# A nanobody against a PEP-CTERM sorting-domain protein: notes on the interface

## The site and the starting nanobody

An aspartate on a helix stands out in this site: most of its neighbours sit in loops and are small, glycine-rich or nonpolar, so a negative charge there can reward a basic partner or penalize an acidic one. The target is a PEP-CTERM protein-sorting domain-containing protein from Roseateles. All structures here were modelled, and whether a swap helped, hurt or made no difference to binding was likewise judged by computation, not measured.

Target sequence: MKKPMQRLAVAGLGLVLSASAAWADAPLLQEGFDGTGLPAGWTVANFSTSPASEGWFRPVSPADTFAAESGAAESYIASSVFTGATDAGGNPMGRIDTMLATAVVSMAEATTLTFSTRTVSGNAYGESLRIGAIVAGSFVELMTINPSLAVGAFPEQWTTYSVTLAAQGEDISGRYYFEYVVPDASVAGNFIGLDSVSVTVSPVPEPTGALLMLSGGALLLAWRRRATRA

The binder is a nanobody, numbered sequentially along its chain.

Starting binder sequence: QVQLQESGGGSVQPGGSLTLSCAASGYTENLILSGWFRQAPGKENEGVAAIMLFSGRTTYADSVKGRFTISRDNAKDTVYLRMNSLKPEDTAIYYCASRENFVWRKGYYDYWGQGTQVTVSS

Backbone model:
């Protein structure tokens, strides 16, 4: 009786109560960009045509772009078409390809990356952002925001996204990455921001046979092959 | 704010050399890009050379490649345009410009100098 979560079916709600105490302890990574520069253990790479700077940087004039989602106005990290080539008039050109990777986190269990992103208001250029993971030296693409570079389709206000990576196996660690790609900066791309990044261990739902296919756990997560679930 | 002041313009004969200077004053630590523009009589303003201030990477218009060199002296907050092998078609008012904003807006620079005349004639 005290464990009605067993009827569970319930696996969902009752376990959530019990797991919520465990979840509340700490994410594997939480970054609001409240410090200066690149966070400890994070890396950046600039694969653009004629790389001109660090590929991801702290904004310097938030009044001309936008304020961070929370904290000081400049407490986010950005990328822009000015990280690559320009012509003699200083106009952006060529391919932009800048990658930001988190510090190393455990990926032994399923993990969920949560982040917020946006571009400038009234952006006349299409933006795109790729999200994935680097696991054991291999790239795993997870999500692309606005892959067609449609003008107006990238959020112009802070918008939160989540992606889940299935368990990679005991003793496996890796990094999540964000990749700003603009095939031709003379006709697309401008400026994007990234804020409120966190990585948490994804909860393992407690299955019930009847809800296996249709329940909230029917999504793309919880890949652990548990003897009980299976 | 940033103020830009050009100097070094003047008259020379074809084949001569001049060096233009663009001294920046004020809060310059956030500048990311500087460039030189020119406007000849009856012509549109054109970009001549640009320098990305953090990397030092430079870009030139085809009409000046191999003859002009843009450079920066970080200790003096000054950008230079060394112009060699000058031709009559280089006659123009030369402007320096700088930006601190990573947001792209065509034709926009945050700060402009007032211009300096370069005249190349026999």
């Amino acid at each position: 009786m005290k464990k009605p979560m067993q009827r569970l079916a319930v696996a969902g709600l009752g376990l959530v109560l019990s797991a919520s105490a465990a979840w509340a302890d700490a994410p594997l990574l939480q970054e609001g960009f409240d410090g200066t520069g690149l966070p400890a253990g994070w890396t950046v790479a600039n694969f653009s045509t004629s790389p001109a700077s660090e590929g991801w940087f702290r904004p310097v004039s938030p009044a001309d772009t936008f304020a961070a989602e929370s904290g000081a106005a400049e407490s986010y990290i950005a990328s822009s078409v000015f990280t690559g080539a320009t012509d003699a008039g200083g106009n952006p050109m060529g391919r932009i390809d800048t990658m930001l990777a988190t510090a190393v986190v455990s990926m032994a269990e399923a993990t969920t990356l949560t982040f917020s992103t946006r571009t400038v208001s009234g952006n006349a250029y299409g933006e795109s952002l790729r999200i994935g993971a680097i696991v054991a030296g291999s790239f795993v693409e997870l999500m692309t925001i606005n892959p067609s570079l449609a003008v107006g389709a990238f959020p112009e206000q802070w918008t939160t996204y989540s992606v889940t990576l299935a368990a990679q196996g005991e003793d496996i660690s890796g990094r999540y990455y964000f990749e700003y790609v603009v095939p031709d900066a003379s006709v697309a791309g401008n400026f994007i921001g990234l804020d409120s990044v966190s990585v948490t261990v994804s909860p393992v739902p407690e299955p019930t046979g009847a809800l296996l296919m249709l329940s909230g756990g029917a999504l793309l997560l919880a890949w652990r092959r548990r003897a009980t679930r299976a | 704010q940033v103020q830009l002041q050009e100097s070094g313009g003047g008259s020379v004969q074809p084949g001569g050399s001049l060096t233009l200077s663009c001294a920046a004053s004020g809060y310059t630590e956030n500048l990311i890009l500087s460039g030189w523009f020119r406007q000849a009589p009856g012509k549109e303003n054109e970009g001549v050379a640009a320098i990305m201030l953090f990397s030092g990477r430079t870009t030139y218009a085809d009409s000046v490649k191999g003859r002009f060199t843009i450079s920066r002296d970080n200790a003096k907050d000054t950008v230079y345009l060394r112009m060699n092998s000058l031709k009559p078609e280089d006659t123009a008012i030369y402007y320096c410009a700088s930006r601190e904003n990573f947001v792209w807006r065509k034709g926009y620079y945050d700060y402009w100098g007032q211009g300096t005349q370069v005249t190349v004639s026999s």

The aspartate is target D64. In the starting model, binder D110 lay close to it with the same charge. Most of the contact came from CDR3, the third binding loop. There F102 sat among target F57, S80, F82 and F191, while W104 covered V81, F82, P92 and Y125. CDR2 lay along target A52 and the D87/A88 stretch, and CDR1 reached V60 and G90. This was the first template.

## CDR3 aromatics and the glycine loop

The first design combined two CDR3 swaps, F102Y/Y109G. For this pair, the model expected binding to fall steeply. In the template, F102 packed against target F57, S80, F82 and F191, and its backbone hydrogen-bonded to S80. The Y109 side chain hydrogen-bonded to the backbone of target G89. Neither new residue could be placed with confidence, so the new contacts are unknown. Glycine has no side chain with which to replace tyrosine's bond, a likely cost, but the pair does not show which swap did the harm. The template stayed as it was.

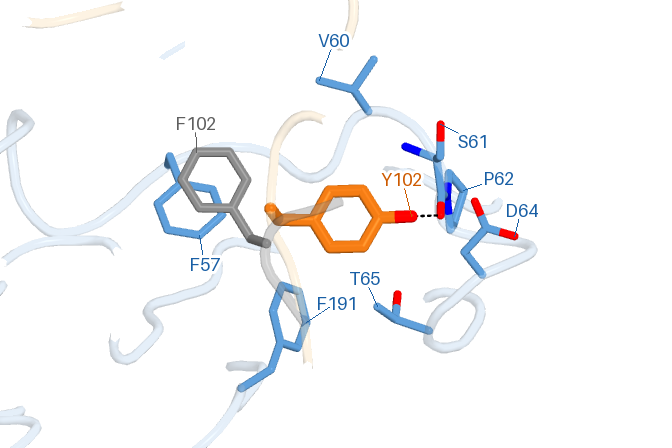
Close-up of F102Y near target F57, V60, S61, P62, D64, T65 and F191, with the old side chain gray, the new one orange and the target's residues blue. Dashes in these pictures mark polar contacts in a single prediction; the text counts only contacts that most of the models share.

Next came L33F/Y109F, one swap in CDR1 and one in CDR3. With both, the binder was predicted to hold the target more firmly. L33 had packed on target G90, and F33 did the same with a flat aromatic ring. F109 lost the hydrogen bond to G89 and kept only slight contact with G89 and G90. Binder F54, in CDR2, now also packed on target S53. The larger ring at 33 may suit the bare glycine surface, though the two swaps were not separated. Both were carried into the new template.

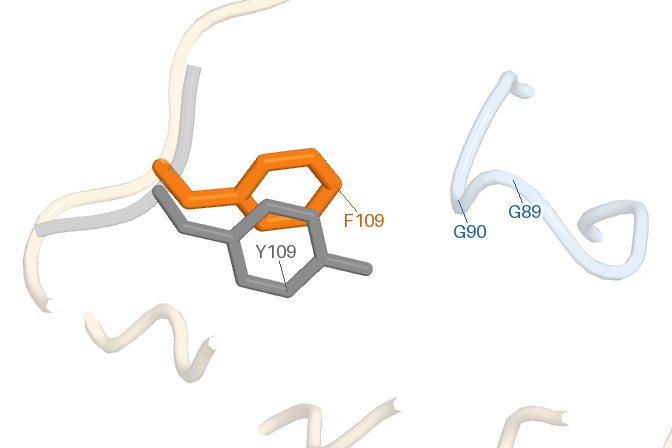
Close-up of Y109F beside target G89 and G90.

## W104 and the surface around Y125

The following design changed a single CDR3 residue, W104R. Relative to the template, its predicted binding deteriorated sharply. W104 had packed on target F82, N91, P92 and Y125, with a side-chain hydrogen bond to Y125 and a backbone one to N190. R104 still touched F82, P92 and Y125, kept the backbone bond, and added side-chain bonds to the backbones of A185 and G189. Binder N101 even gained a hydrogen bond to D64. The extra polar contacts apparently did not repay the loss of a broad aromatic surface. The template was unchanged.

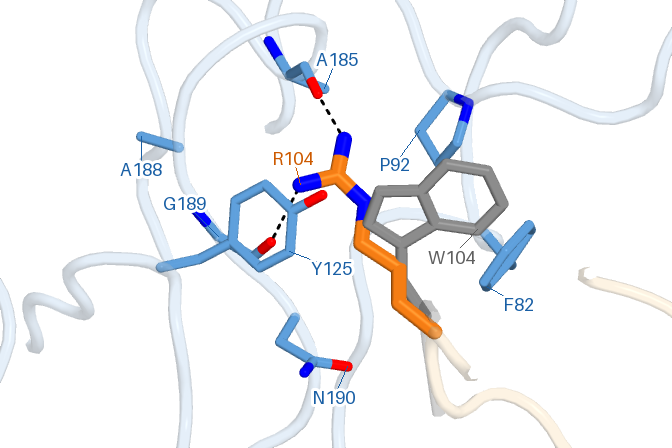
Close-up of W104R with target F82, P92, Y125, A185, A188, G189 and N190.

V103I/W104R paired that arginine with a swap at the neighbouring CDR3 position. This binder was predicted to grip the target much worse than the template did. V103 had packed on target T65, V120 and F191; I103 kept T65 and V120 but lost F191. R104 again bonded to target backbone, this time at A185, A188 and G189, without tryptophan's ring. Since W104R had already scored poorly by itself, it probably accounts for much of the drop, which leaves V103I unjudged. Neither swap was kept.

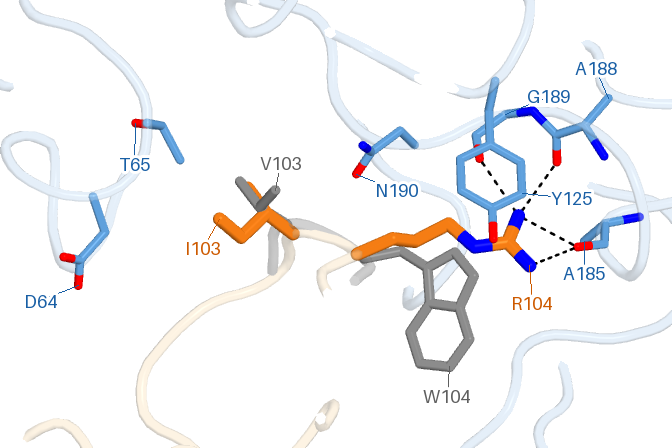
Close-up of V103I/W104R with target D64, T65, Y125, A185, A188, G189 and N190.

E100K/W104G changed two more CDR3 side chains. If I had to sum up the pair in a word, it would be worse, and by a wide predicted margin. E100 had lain near D64 with a like charge; K100 reversed that and formed a salt bridge with it. G104, however, only grazed target F82 and N190. Contacts from A50 to target A88 and from F54 to S53 also disappeared, as did the F102 backbone bond to S80. The likeliest reason is the missing bulk at 104, which the new salt bridge did not offset. The template stood.

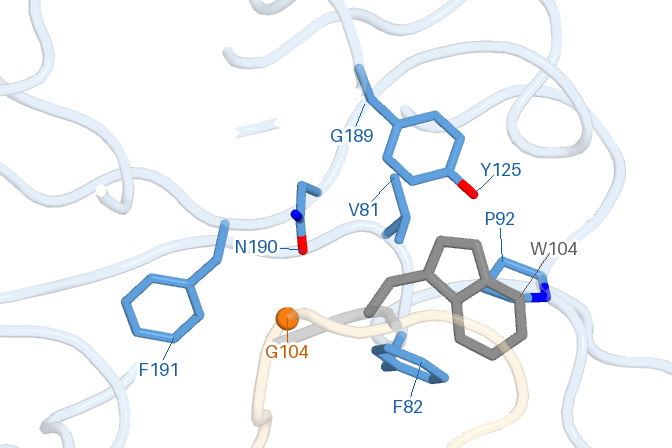
Close-up of W104G with target V81, F82, P92, Y125, G189, N190 and F191.

## Around F82 and D64

A50S/R99G touched CDR2 and CDR3 together. Modelled in complex with the target, the variant was seemingly a much weaker binder. In the template, A50 packed on target A88 and R99 on F82. Neither replacement had a reliable position, so the contacts cannot be compared. Serine adds a polar group at 50, while glycine strips away the whole arginine side chain at 99; the latter is the more drastic change, but the pair does not isolate it. Nothing was carried forward.

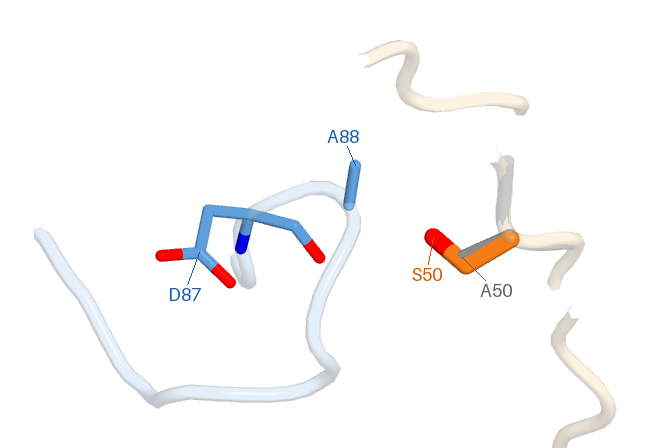
Close-up of A50S, laid onto the earlier design's pose, with target D87 and A88.

F102Y then returned without a partner swap. For this CDR3 change, the model expected binding to rise. Y102 kept every contact F102 had made, with target F57, S80, F82 and F191, including the backbone bond to S80. Nearby, N101 now packed on target P62 and R105 formed a salt bridge with D64, while V103 lost T65 and W104 lost N91. Tyrosine keeps the aromatic ring and adds a hydroxyl, which this pocket seems to accept. The result also points to Y109G as the harmful half of the first pair, although the template had changed in between. Y102 joined the template.

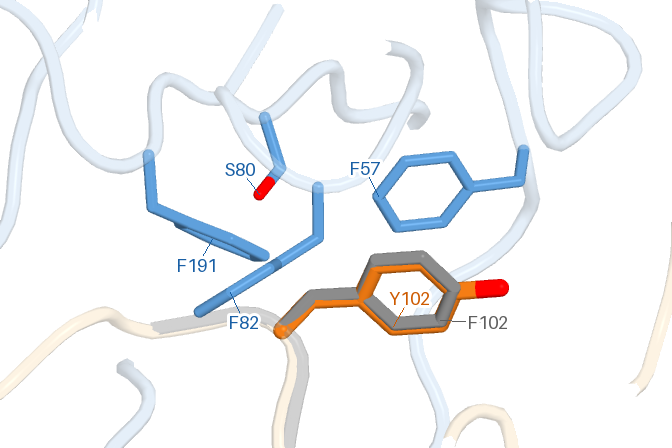
Close-up of F102Y among target F57, S80, F82 and F191.

R99G/N101Q altered two CDR3 residues. With them, the binder was predicted to hold the target far less firmly. R99 had packed on target F82, while N101 had packed on P62 and hydrogen-bonded to D64. Neither G99 nor Q101 settled into a dependable pose. Glutamine keeps asparagine's amide on a longer chain, whereas glycine leaves nothing to cover F82, so the loss at 99 is the simpler suspect. The template remained.

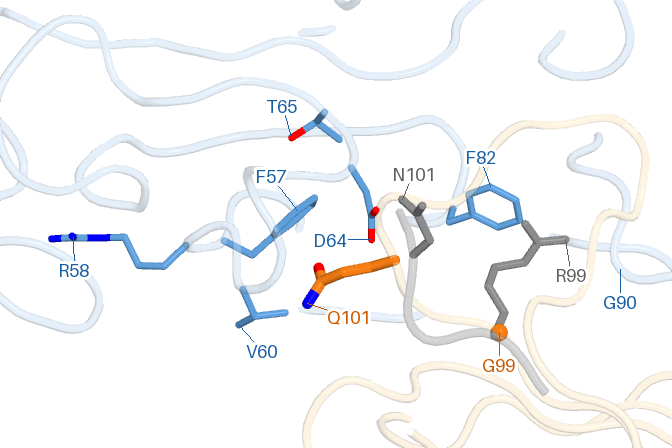
Close-up of R99G/N101Q with target F57, R58, V60, D64, T65, F82 and G90.

K106H/Y108R tested the far part of CDR3. Relative to the template, predicted binding deteriorated badly. Both original residues had made only slight contact, K106 with target N91 and Y108 with D64. The new side chains could not be positioned confidently. Arginine at 108 might have been expected to suit D64's negative charge, yet no such benefit appeared, and the contacts do not explain so large a drop. Both swaps were dropped.

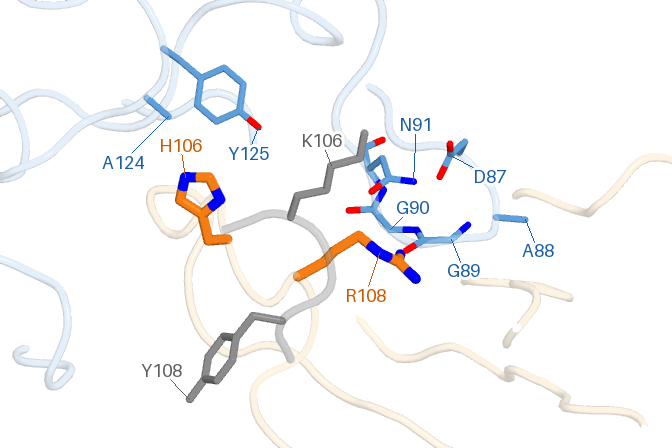
Close-up of K106H/Y108R, laid onto the earlier design's pose, with target D87, A88, G89, G90, N91, A124 and Y125.

## CDR1, CDR2 and their CDR3 neighbours

I32L/F54Y paired a CDR1 swap with a CDR2 swap. This binder was predicted to grip the target worse, a plain step down. I32 had only brushed target F82, and L32 made no steady contact. Y54 packed on S53 just as F54 had. Away from the swaps, N101 lost P62 and R105 lost its salt bridge with D64. The contacts do not show which change mattered, and the template was kept.

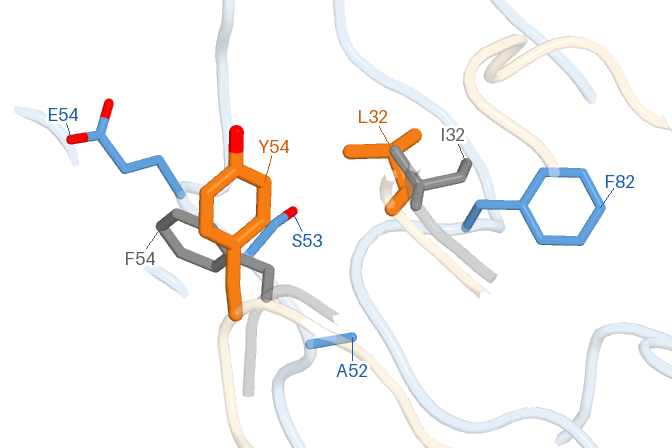
Close-up of I32L/F54Y with target A52, S53, E54 and F82.

W104R was tried again by itself, now on the template carrying Y102. In a word, it was worse, again by a large predicted margin. W104 had packed on target V81, F82, P92 and Y125. R104 kept all but V81, gained contact with N190 and bonded to the backbones of A185, A188 and G189. The N190 backbone bond survived too. As before, hydrogen bonds seem a poor exchange for the nonpolar ring. W104 stayed.

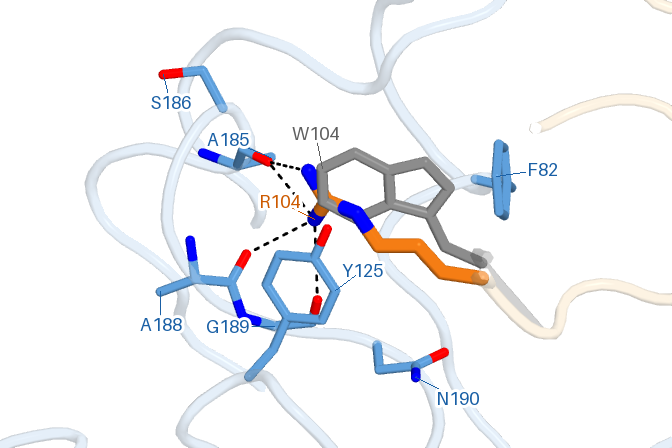
Close-up of W104R with target F82, Y125, A185, S186, A188, G189 and N190.

R57Q/R99Y changed one arginine in CDR2 and one in CDR3. The modelled variant was seemingly a much weaker binder. Q57 only skimmed target S50, where R57 had packed. Y99 still packed on F82, so that contact alone did not preserve the predicted binding. The R105 salt bridge with D64 was also gone. Both swaps removed a positive charge, but their effects cannot be told apart. The template held its place.

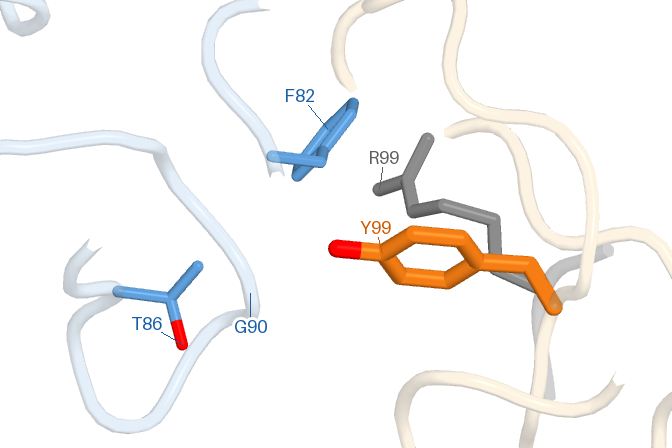
Close-up of R99Y with target F82, T86 and G90.

R99H isolated the CDR3 position. For this swap, the model expected binding to fall steeply. H99 still packed on target F82, and V103 regained T65, but N101 lost P62 and R105 lost D64. Histidine is shorter than arginine and usually mostly uncharged, so reach or charge may matter at 99 beyond the touch on F82. R99 was retained.

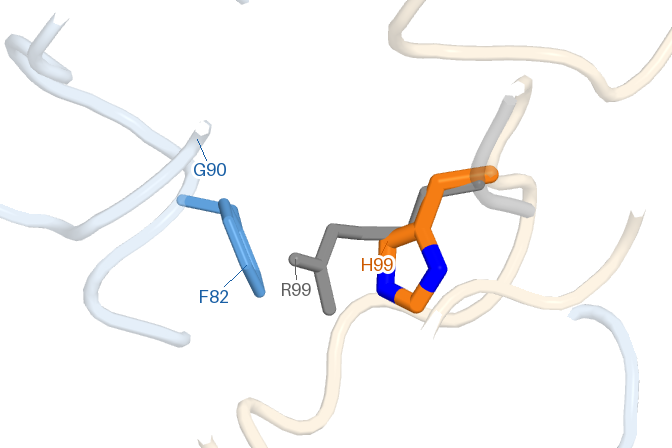
Close-up of R99H with target F82 and G90.

I32N put a polar side chain in CDR1. With it, the binder was predicted to hold the target about as firmly as before. The slight contact with F82 disappeared, S55 lost its packing on A52, and R105 lost its salt bridge with D64, while V103 gained T65. Position 32 probably contributes little directly. The template was left as it was.

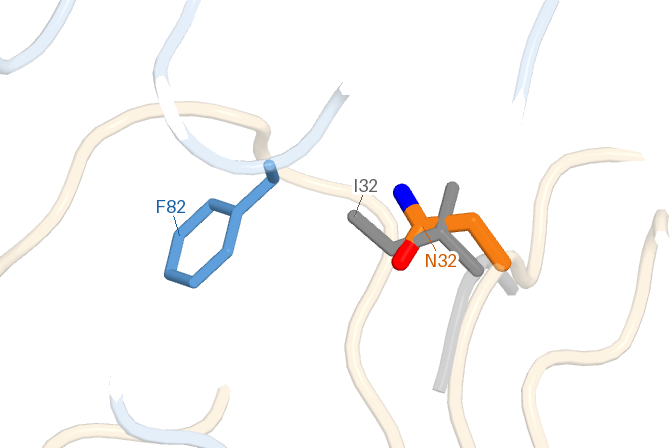
Close-up of I32N near target F82.

F54L/V103I joined a CDR2 swap to a CDR3 swap. Relative to the template, predicted binding improved. L54 kept the packing on target S53. I103 still covered V120 and F191, and exchanged contact with D64 for T65; N101 lost P62. Isoleucine's slightly larger nonpolar side chain may suit V120 and F191, though the pair does not assign the gain. Both swaps entered the template.

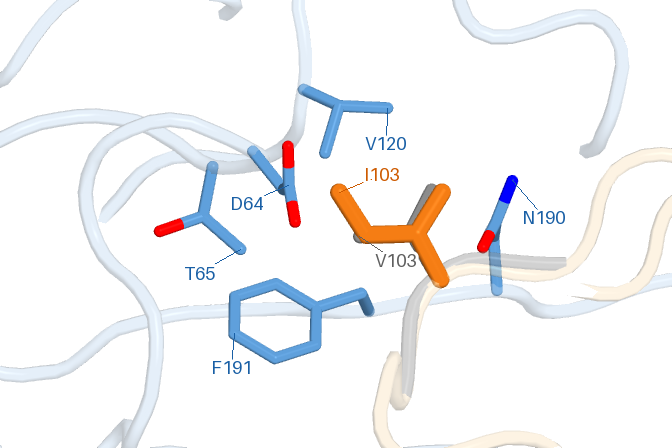
Close-up of V103I with target D64, T65, V120, N190 and F191.

## The finished interface

That last template was the best design overall, predicted to bind far better than the starting nanobody. It carries L33F, F54L, F102Y, V103I and Y109F.

Final binder sequence: QVQLQESGGGSVQPGGSLTLSCAASGYTENLIFSGWFRQAPGKENEGVAAIMLLSGRTTYADSVKGRFTISRDNAKDTVYLRMNSLKPEDTAIYYCASRENYIWRKGYFDYWGQGTQVTVSS

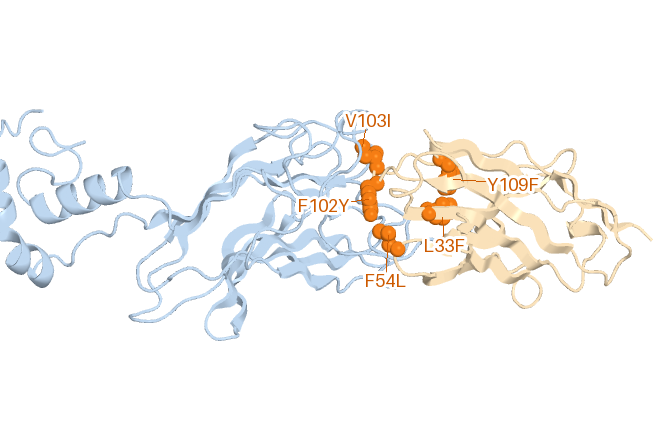
The whole final complex, with the target pale blue, the binder pale orange and the side chains that differ from the start shown as orange spheres.

## What this target wants from a binder

The predictions favor a CDR3 built on nonpolar and aromatic contact. Position 104 wants tryptophan over target F82, P92 and Y125: arginine failed there alone and in company, and glycine failed alongside E100K. Position 102 wants an aromatic ring among F57, S80, F82 and F191, with tyrosine favored over phenylalanine. Isoleucine looks suitable at 103, against V120 and F191, but only as part of a successful pair.

Arginine is worth keeping at 99. Histidine alone was predicted to be far worse, and the pairs containing glycine or tyrosine there also fell, even when F82 was still covered.

Near target G89 and G90, phenylalanine at 33 and 109 worked as a pair; glycine at 109 is best avoided. Leucine at 54 is promising beside S53, again without proof that it helped by itself. Position 32 tolerated asparagine and offers room for change.

Around D64, basic side chains make chemical sense, but a salt bridge there did not guarantee a better prediction. Binder D110 still sits near it with a like charge, and no swap tested that position.